# Shaping a minibinder against NAD(P)H-dependent oxidoreductase subunit E

Our target is bacterial NAD(P)H-dependent oxidoreductase subunit E: MDIKKVEKIINDHDSEASSLIQIMLDIQKELHWLPPEAMDLVAEKLQVPMARIQHTATFYKAFSLVPKGRHEINLCVGTACHVRGATRVLEVLQNTTGLEPGETDPEMKFSLDTVNCLGCCALGPVMEIDEQHLGRLDTGSAVDLLKNYD

Our starting minibinder, and first lead, is: SNEEMENYKFVFENLENMAKKKKMSKKKRKRFDSLAKEAKRLLKQSASPSIYRKIENTLMKMLKIVQ

The two are predicted to dock like this:
């Protein structure tokens, strides 16, 4: 974890408690999650209790207090996608990545998760990688698509 | 409880600070200010689960405008 980048972000906002949400957004953009060491420094520099930082992080769902990989896979397992074979696609993704839903690989390459709707069920099975929707998946195409990510 | 309302008040104050520093269109500014008035009213009411949910929804809408 690059503590110098975290220090710069805090200093760019004058270490003000009123900037906590923006500081957390900037840290998450840089680091993809909110490491506990970074949050300790934020609490110290802003003079804000850790409990308040934790409350703030749970308020906005996009904040992550757990490690996330460089590429976040979100497979739709809602009813429409399930009928079209999302369960088999999930199995293939799990076998290829070595991950269960909710997990991040030890090398921090992929995070795997499932969701109930991505808003494009007509194109199911669909997954989202790095905010890009990839539809009409089958077991072969799912594996091949993962090869495009490093 | 009063502690939860203080946490929501802290989030509200953070959002107002973000809005002061952001460049926003007149439409976004008007929508943000309307939501801020609503949040202020809710923050003065008696603590209850339904009030907390309304506060959270209002604050989330404000955050989407300024982030």
């Amino acid at each position: 974890m690059d503590i110098k980048k975290v220090e710069k972000i805090i200093n760019d906002h004058d270490s003000e408690a009123s900037s906590l949400i923006q500081i957390m957004l900037d840290i998450q953009k840089e680091l993809h999650w909110l490491p506990p060491e970074a949050m300790d420094l934020v609490a110290e520099k802003l003079q804000v209790p850790m409990a308040r930082i934790q409350h703030t992080a749970t308020f906005y769902k996009a904040f992550s207090l757990v490690p996330k990989g460089r590429h976040e896979i979100n497979l739709c397992v809602g009813t429409a996608c399930h009928v079209r074979g999302a369960t088999r696609v999930l199995e293939v993704l799990q076998n290829t990545t070595g991950l269960e839903p909710g997990e991040t690989d030890p090398e921090m390459k992929f995070s795997l998760d499932t969701v109930n709707c991505l808003g494009c069920c007509a194109l199911g099975p669909v997954m989202e990688i790095d905010e890009q929707h990839l539809g009409r998946l089958d077991t072969g195409s799912a594996v091949d698509l993962l090869k495009n990510y490093d | 409880s009063n502690e939860e309302m203080e946490n929501y008040k802290f989030v509200f104050e953070n959002l107002e600070n973000m809005a002061k520093k952001k460049k926003m269109s007149k439409k976004k500014r008007k929508r943000f200010d309307s939501l801020a008035k609503e949040a202020k009213r809710l923050l003065k009411q008696s603590a209850s689960p339904s009030i907390y949910r309304k506060i959270e929804n209002t604050l989330m809408k404000m955050l989407k405008i300024v982030q």

The target site combines a loop, E16 to S19, with a largely hydrophobic surface including L20, I21, L25, F59 and Y60, bordered by R52 and H55. The binder faces it with its first and third helices. Every structure and outcome here is computed, and none is measured.

## Trial 1

According to the structural model, changing the binder's N to D at position 7, N to A at 14 and E to Q at 56 greatly decreases binding. No reliable pose emerges. Binder N14 normally hydrogen-bonds to the target backbone at A17, L20 and I21, which alanine's side chain cannot do.

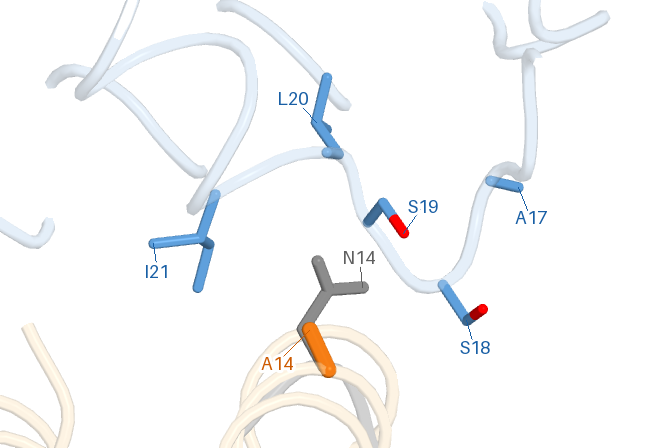
N to A at 14, overlaid on the earlier pose, with the old side chain gray, the new orange and target A17 through I21 blue. Only one of the repeated predictions is pictured each time, with dashes for its possible hydrogen bonds; the text goes by what most predictions agree on, which may be fewer bonds.

## Trial 2

Grafting N to F at position 14, E to S at 56 and L to I at 59 onto the current lead is predicted to loosen its grip severely. Placement becomes uncertain. Phenylalanine cannot replace N14's hydrogen bonds, and isoleucine may disturb packing against target F59.

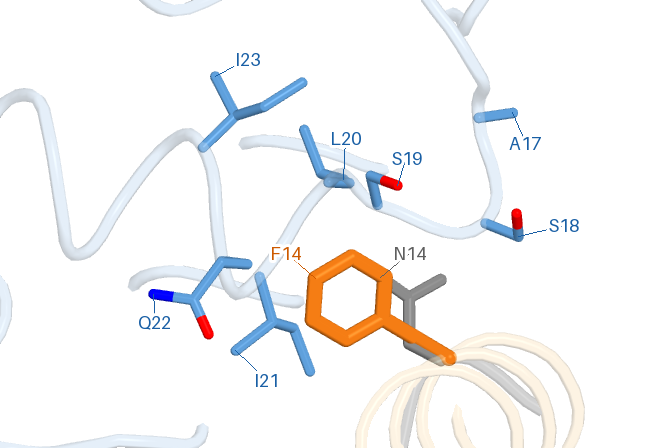
N to F at 14, overlaid on the earlier pose beside target A17 through I23.

## Trial 3

Compare N to V at position 7, Y to D at 8 and N to Y at 17 with the current lead: predicted binding is far weaker. Position 8 leaves target H55, and the hydrogen bonds to target S18 and S19 disappear. Either loss could matter.

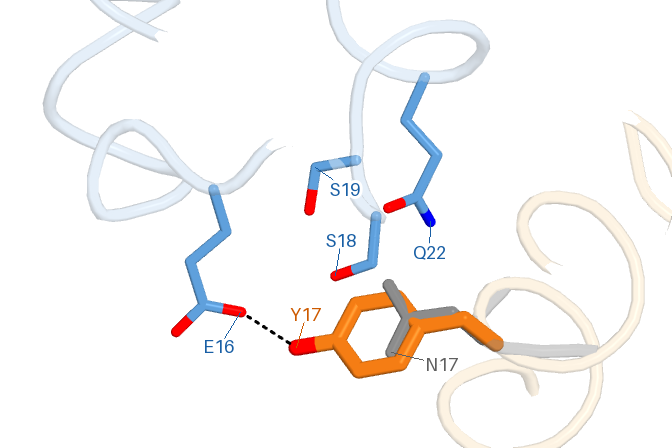
N to Y at 17, near target S18 and S19.

## Trial 4

Given V to I at position 11, A to P at 47 and L to F at 63, the model expects improved binding. Isoleucine reaches target Y60 as well as F59. Where leucine met only target Y60, phenylalanine also covers I21, L25 and A62, so the larger side chains probably bury more hydrophobic surface.

Binder P47 makes no steady contact. Elsewhere, binder K21 gains a salt bridge with target E16, and binder L59 a backbone hydrogen bond to Y60. All three substitutions carry forward.

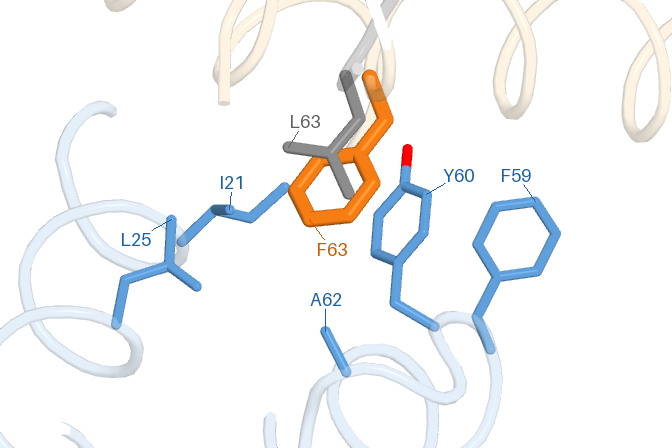
L to F at 63, among target I21, L25, Y60 and A62.

## Trial 5

With E to N at position 6, F to Y at 10 and N to E at 14, the binder is expected to bind far worse. It finds no convincing pose. Binder F10 normally nestles against target A17, L20, V48 and R52, where a hydroxyl may fit poorly. Glutamate also lacks asparagine's hydrogen-bond donor.

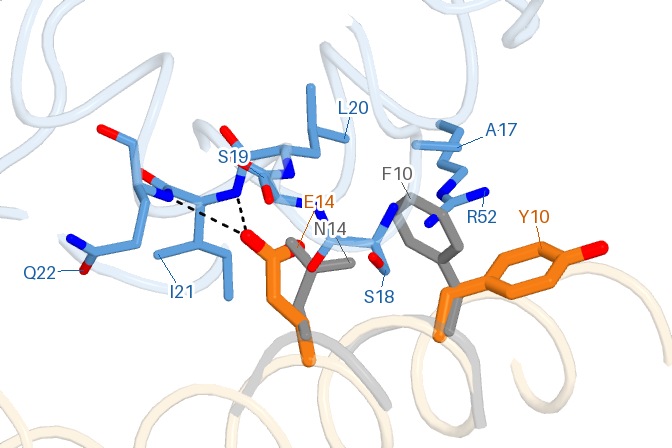
N to E at 14 and F to Y at 10, near target A17, L20 and R52.

## Trial 6

In the model, N to P at position 7, K to H at 21 and E to R at 56 sharply decrease binding. Proline loses the hydrogen bond to target R52 and may strain the helix. Histidine gives up lysine's links to target E16 and S19, while position 56 still meets target F59.

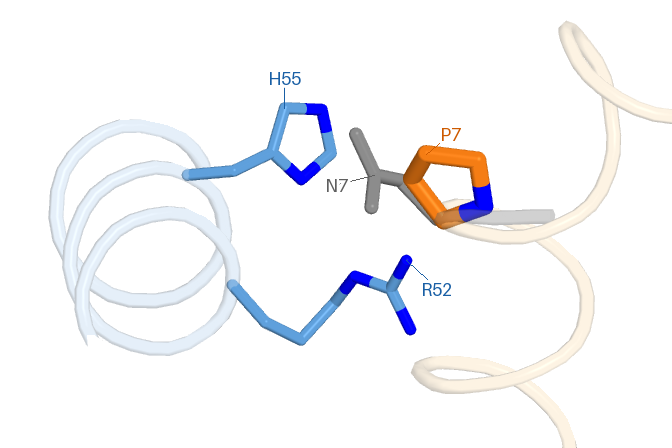
N to P at 7, beside target R52 and H55.

## Trial 7

Adding F to L at position 10, I to L at 11 and L to H at 59 greatly loosens the predicted grip, leaving the pose unresolved. All three original residues make hydrophobic contacts, with 11 and 59 against target F59. Altered shape or added polarity could be responsible.

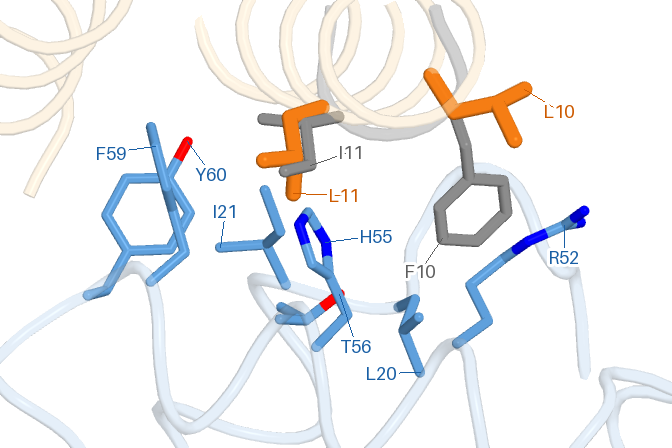
I to L at 11 and F to L at 10, near target L20, F59 and Y60.

## Trial 8

Set N to Q at position 7, F to L at 10 and L to F at 15 against the current lead: computed binding is much weaker, with no dependable pose. Losing binder F10's ring is again a suspect, although extra bulk at 15 could crowd target I21 and Y60.

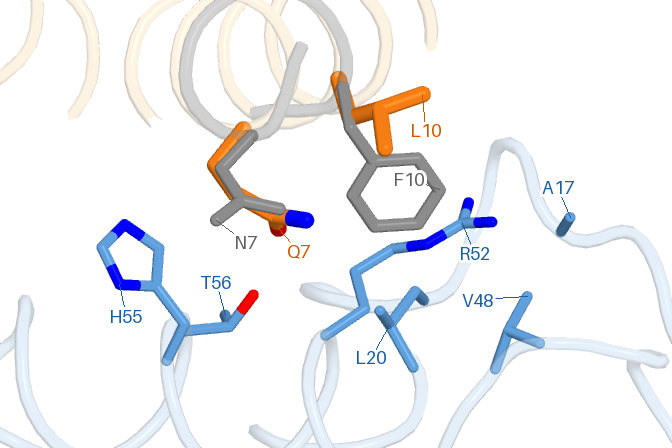
F to L at 10 and N to Q at 7, near target L20, R52 and H55.

## Trial 9

Given Y to K at position 8, L to A at 15 and N to Y at 17, the model expects greatly diminished binding. Positions 8 and 15 lose their glancing contacts. Tyrosine trades hydrogen bonds with target S18 and S19 for one with H13, apparently a poor exchange, and binder F10, I11 and N14 also shed contacts.

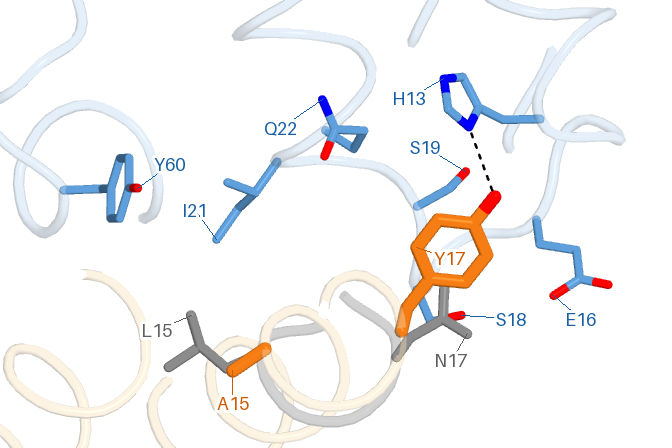
N to Y at 17 and L to A at 15, near target H13, S18 and I21.

## Trial 10

With Y to L at position 8, L to A at 15 and M to R at 18, predicted binding is much worse. The model cannot place the binder reliably. Methionine normally lies against target I21 and Q22, where a charge may be costly to bury.

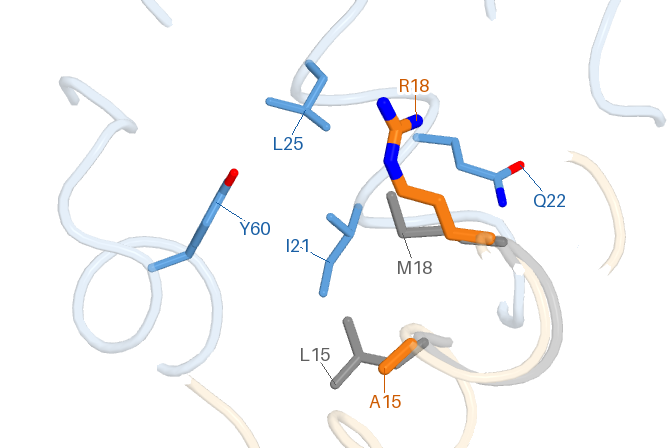
M to R at 18 and L to A at 15, near target I21 and Q22.

## Trial 11

According to the model, N to D at position 7, I to K at 11 and F to H at 63 decrease binding steeply. No clear pose remains. Binder I11 and F63 both cover target Y60 in the current lead, and charged or polar replacements probably suit that patch poorly.

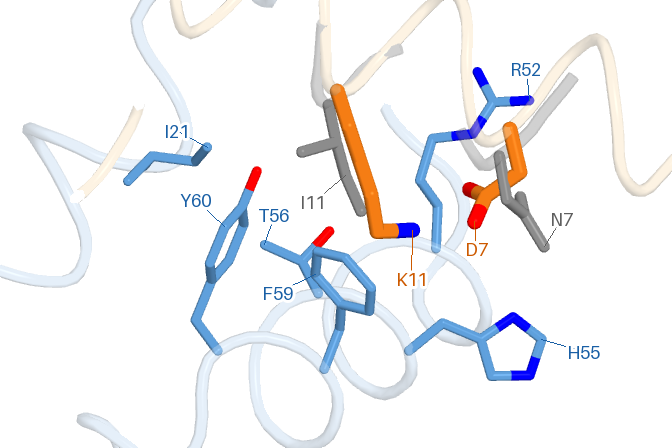
I to K at 11 and N to D at 7, near target R52, F59 and Y60.

## Trial 12

Grafting on E to N at position 4, F to W at 10 and F to Y at 63 is predicted to loosen the grip drastically. Placement is again uncertain. Binder E4 only grazes target H55, so suspicion falls on the rings, whose size and polarity may matter as much as aromaticity.

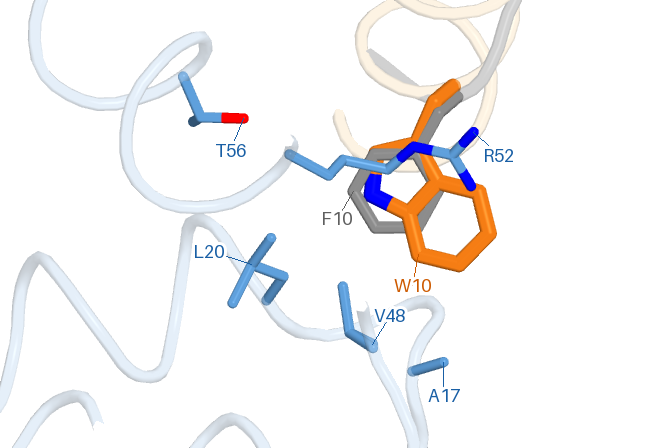
F to W at 10, among target A17, L20, V48 and R52.

## Trial 13

Compare N to L at position 7, E to K at 56 and K to E at 64 with the current lead: predicted binding is stronger. Leucine drops the hydrogen bond to target R52 but stays against H55. Position 56 still meets target F59, now joined by binder Y8, while 64 remains off the interface.

These contacts don't clearly explain the gain, though leucine favors helices more than asparagine does. All three substitutions carry forward.

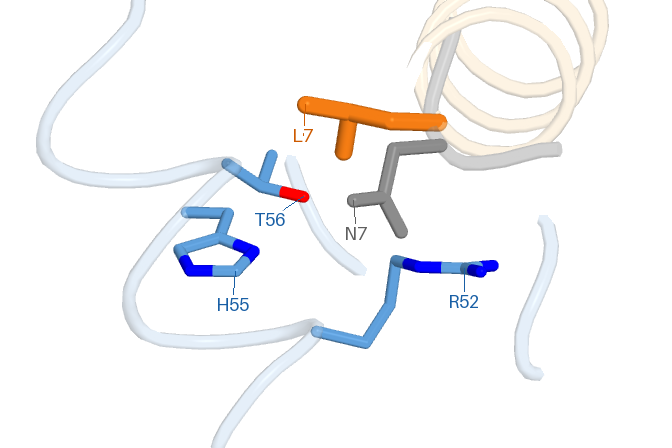
N to L at 7, beside target R52, H55 and T56.

## Trial 14

Given E to L at position 6, N to E at 14 and F to A at 63, the model expects severely diminished binding and settles on no pose. The binder probably loses both N14's bonds to the target backbone and F63's broad hydrophobic contact.

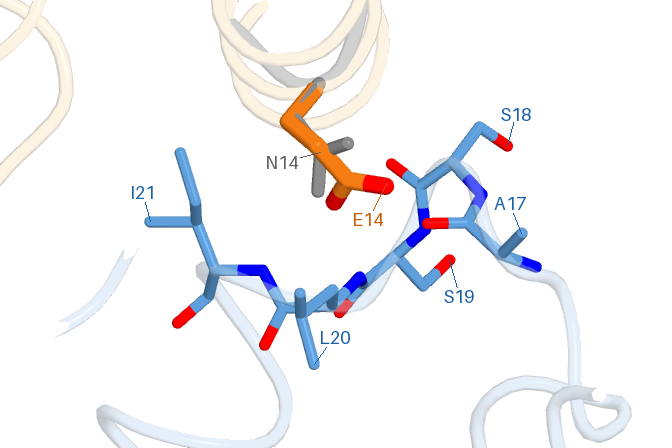
N to E at 14, overlaid on the earlier pose beside target A17 through I21.

## Trial 15

With N to T at position 14, K to L at 56 and F to R at 63, expected binding is far worse. Without a trustworthy pose, we can only infer that threonine fails to reproduce asparagine's hydrogen bonds, or that arginine sits badly against target I21 and L25.

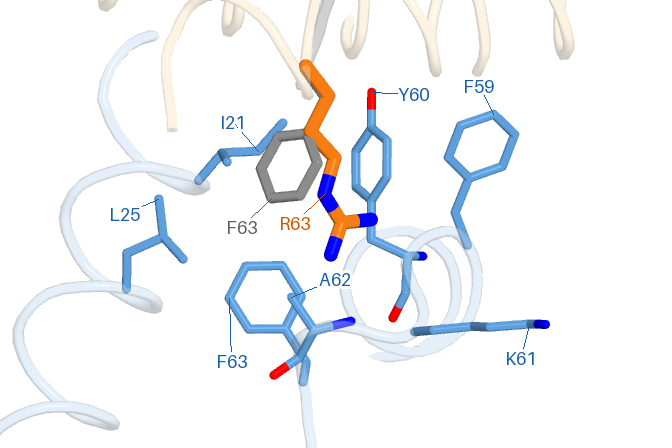
F to R at 63, overlaid on the earlier pose near target I21, L25 and Y60.

## Trial 16

In the model, I to E at position 11, K to P at 23 and Q to R at 67 decrease binding. Glutamate hydrogen-bonds to target H55, T56 and Y60 but leaves F59, and binder L59 and M60 lose contacts with Y60. Positions 23 and 67 have little or no target contact. The new bonds may not repay the cost of burying a charge.

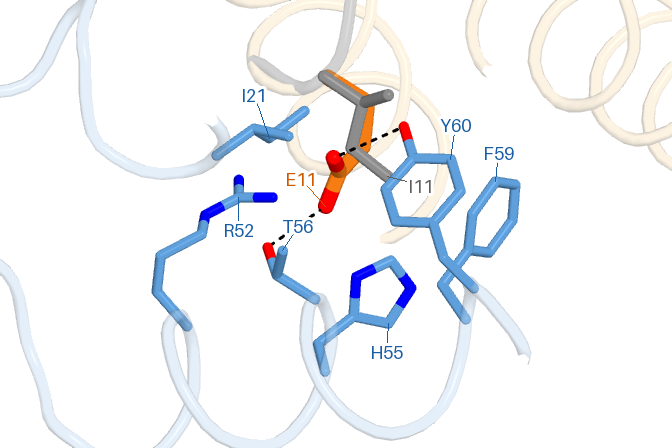
I to E at 11, among target H55, T56, F59 and Y60.

## Trial 17

Adding E to M at position 13, K to R at 56 and Q to R at 67 leaves the predicted grip about unchanged. Methionine rests more fully on target S18, position 56 keeps target F59, and 67 still only brushes the surface. The current lead stays.

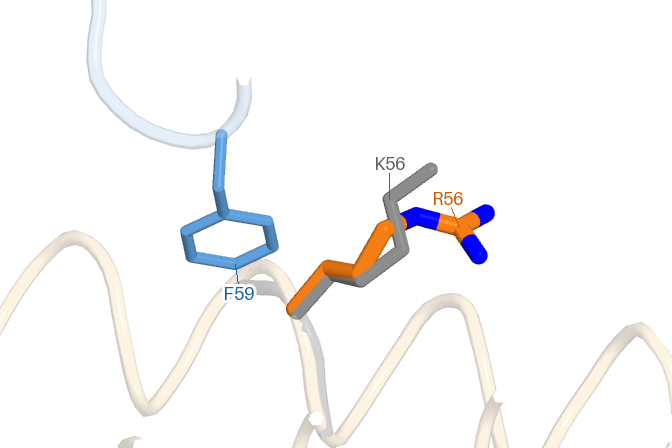
K to R at 56, beside target F59.

## What this target wants

The best design, from trial 13, is predicted to bind far better than the start, with a confidently modelled interface: SNEEMELYKFIFENLENMAKKKKMSKKKRKRFDSLAKEAKRLLKQSPSPSIYRKIKNTLMKMFEIVQ

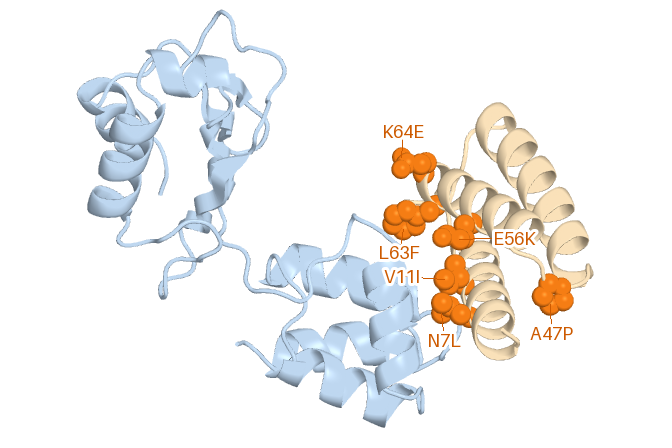
The final complex, with the target pale blue, the binder pale orange and side chains changed from the start as orange spheres.

Substitutions always come in groups here, so individual roles are inferences. Along the target's loop, the predictions favor precise polar partners: binder N14 for the backbone, N17 for S18 and S19, and K21 for E16.

Beside that loop, they favor well-fitted hydrophobic side chains. Binder F10 covers target L20, and M18 covers I21. Binder I11, L59 and M60 gather around target F59 and Y60, while binder F63 spans I21, L25, Y60 and A62.

The binder's edges look more tolerant: position 7 accepts leucine without a hydrogen bond, and 56 takes lysine or arginine. The predictions disfavor variants that replace F10 or N14, put tyrosine at 17, add charge at 11 or 18, or make 63 small or polar.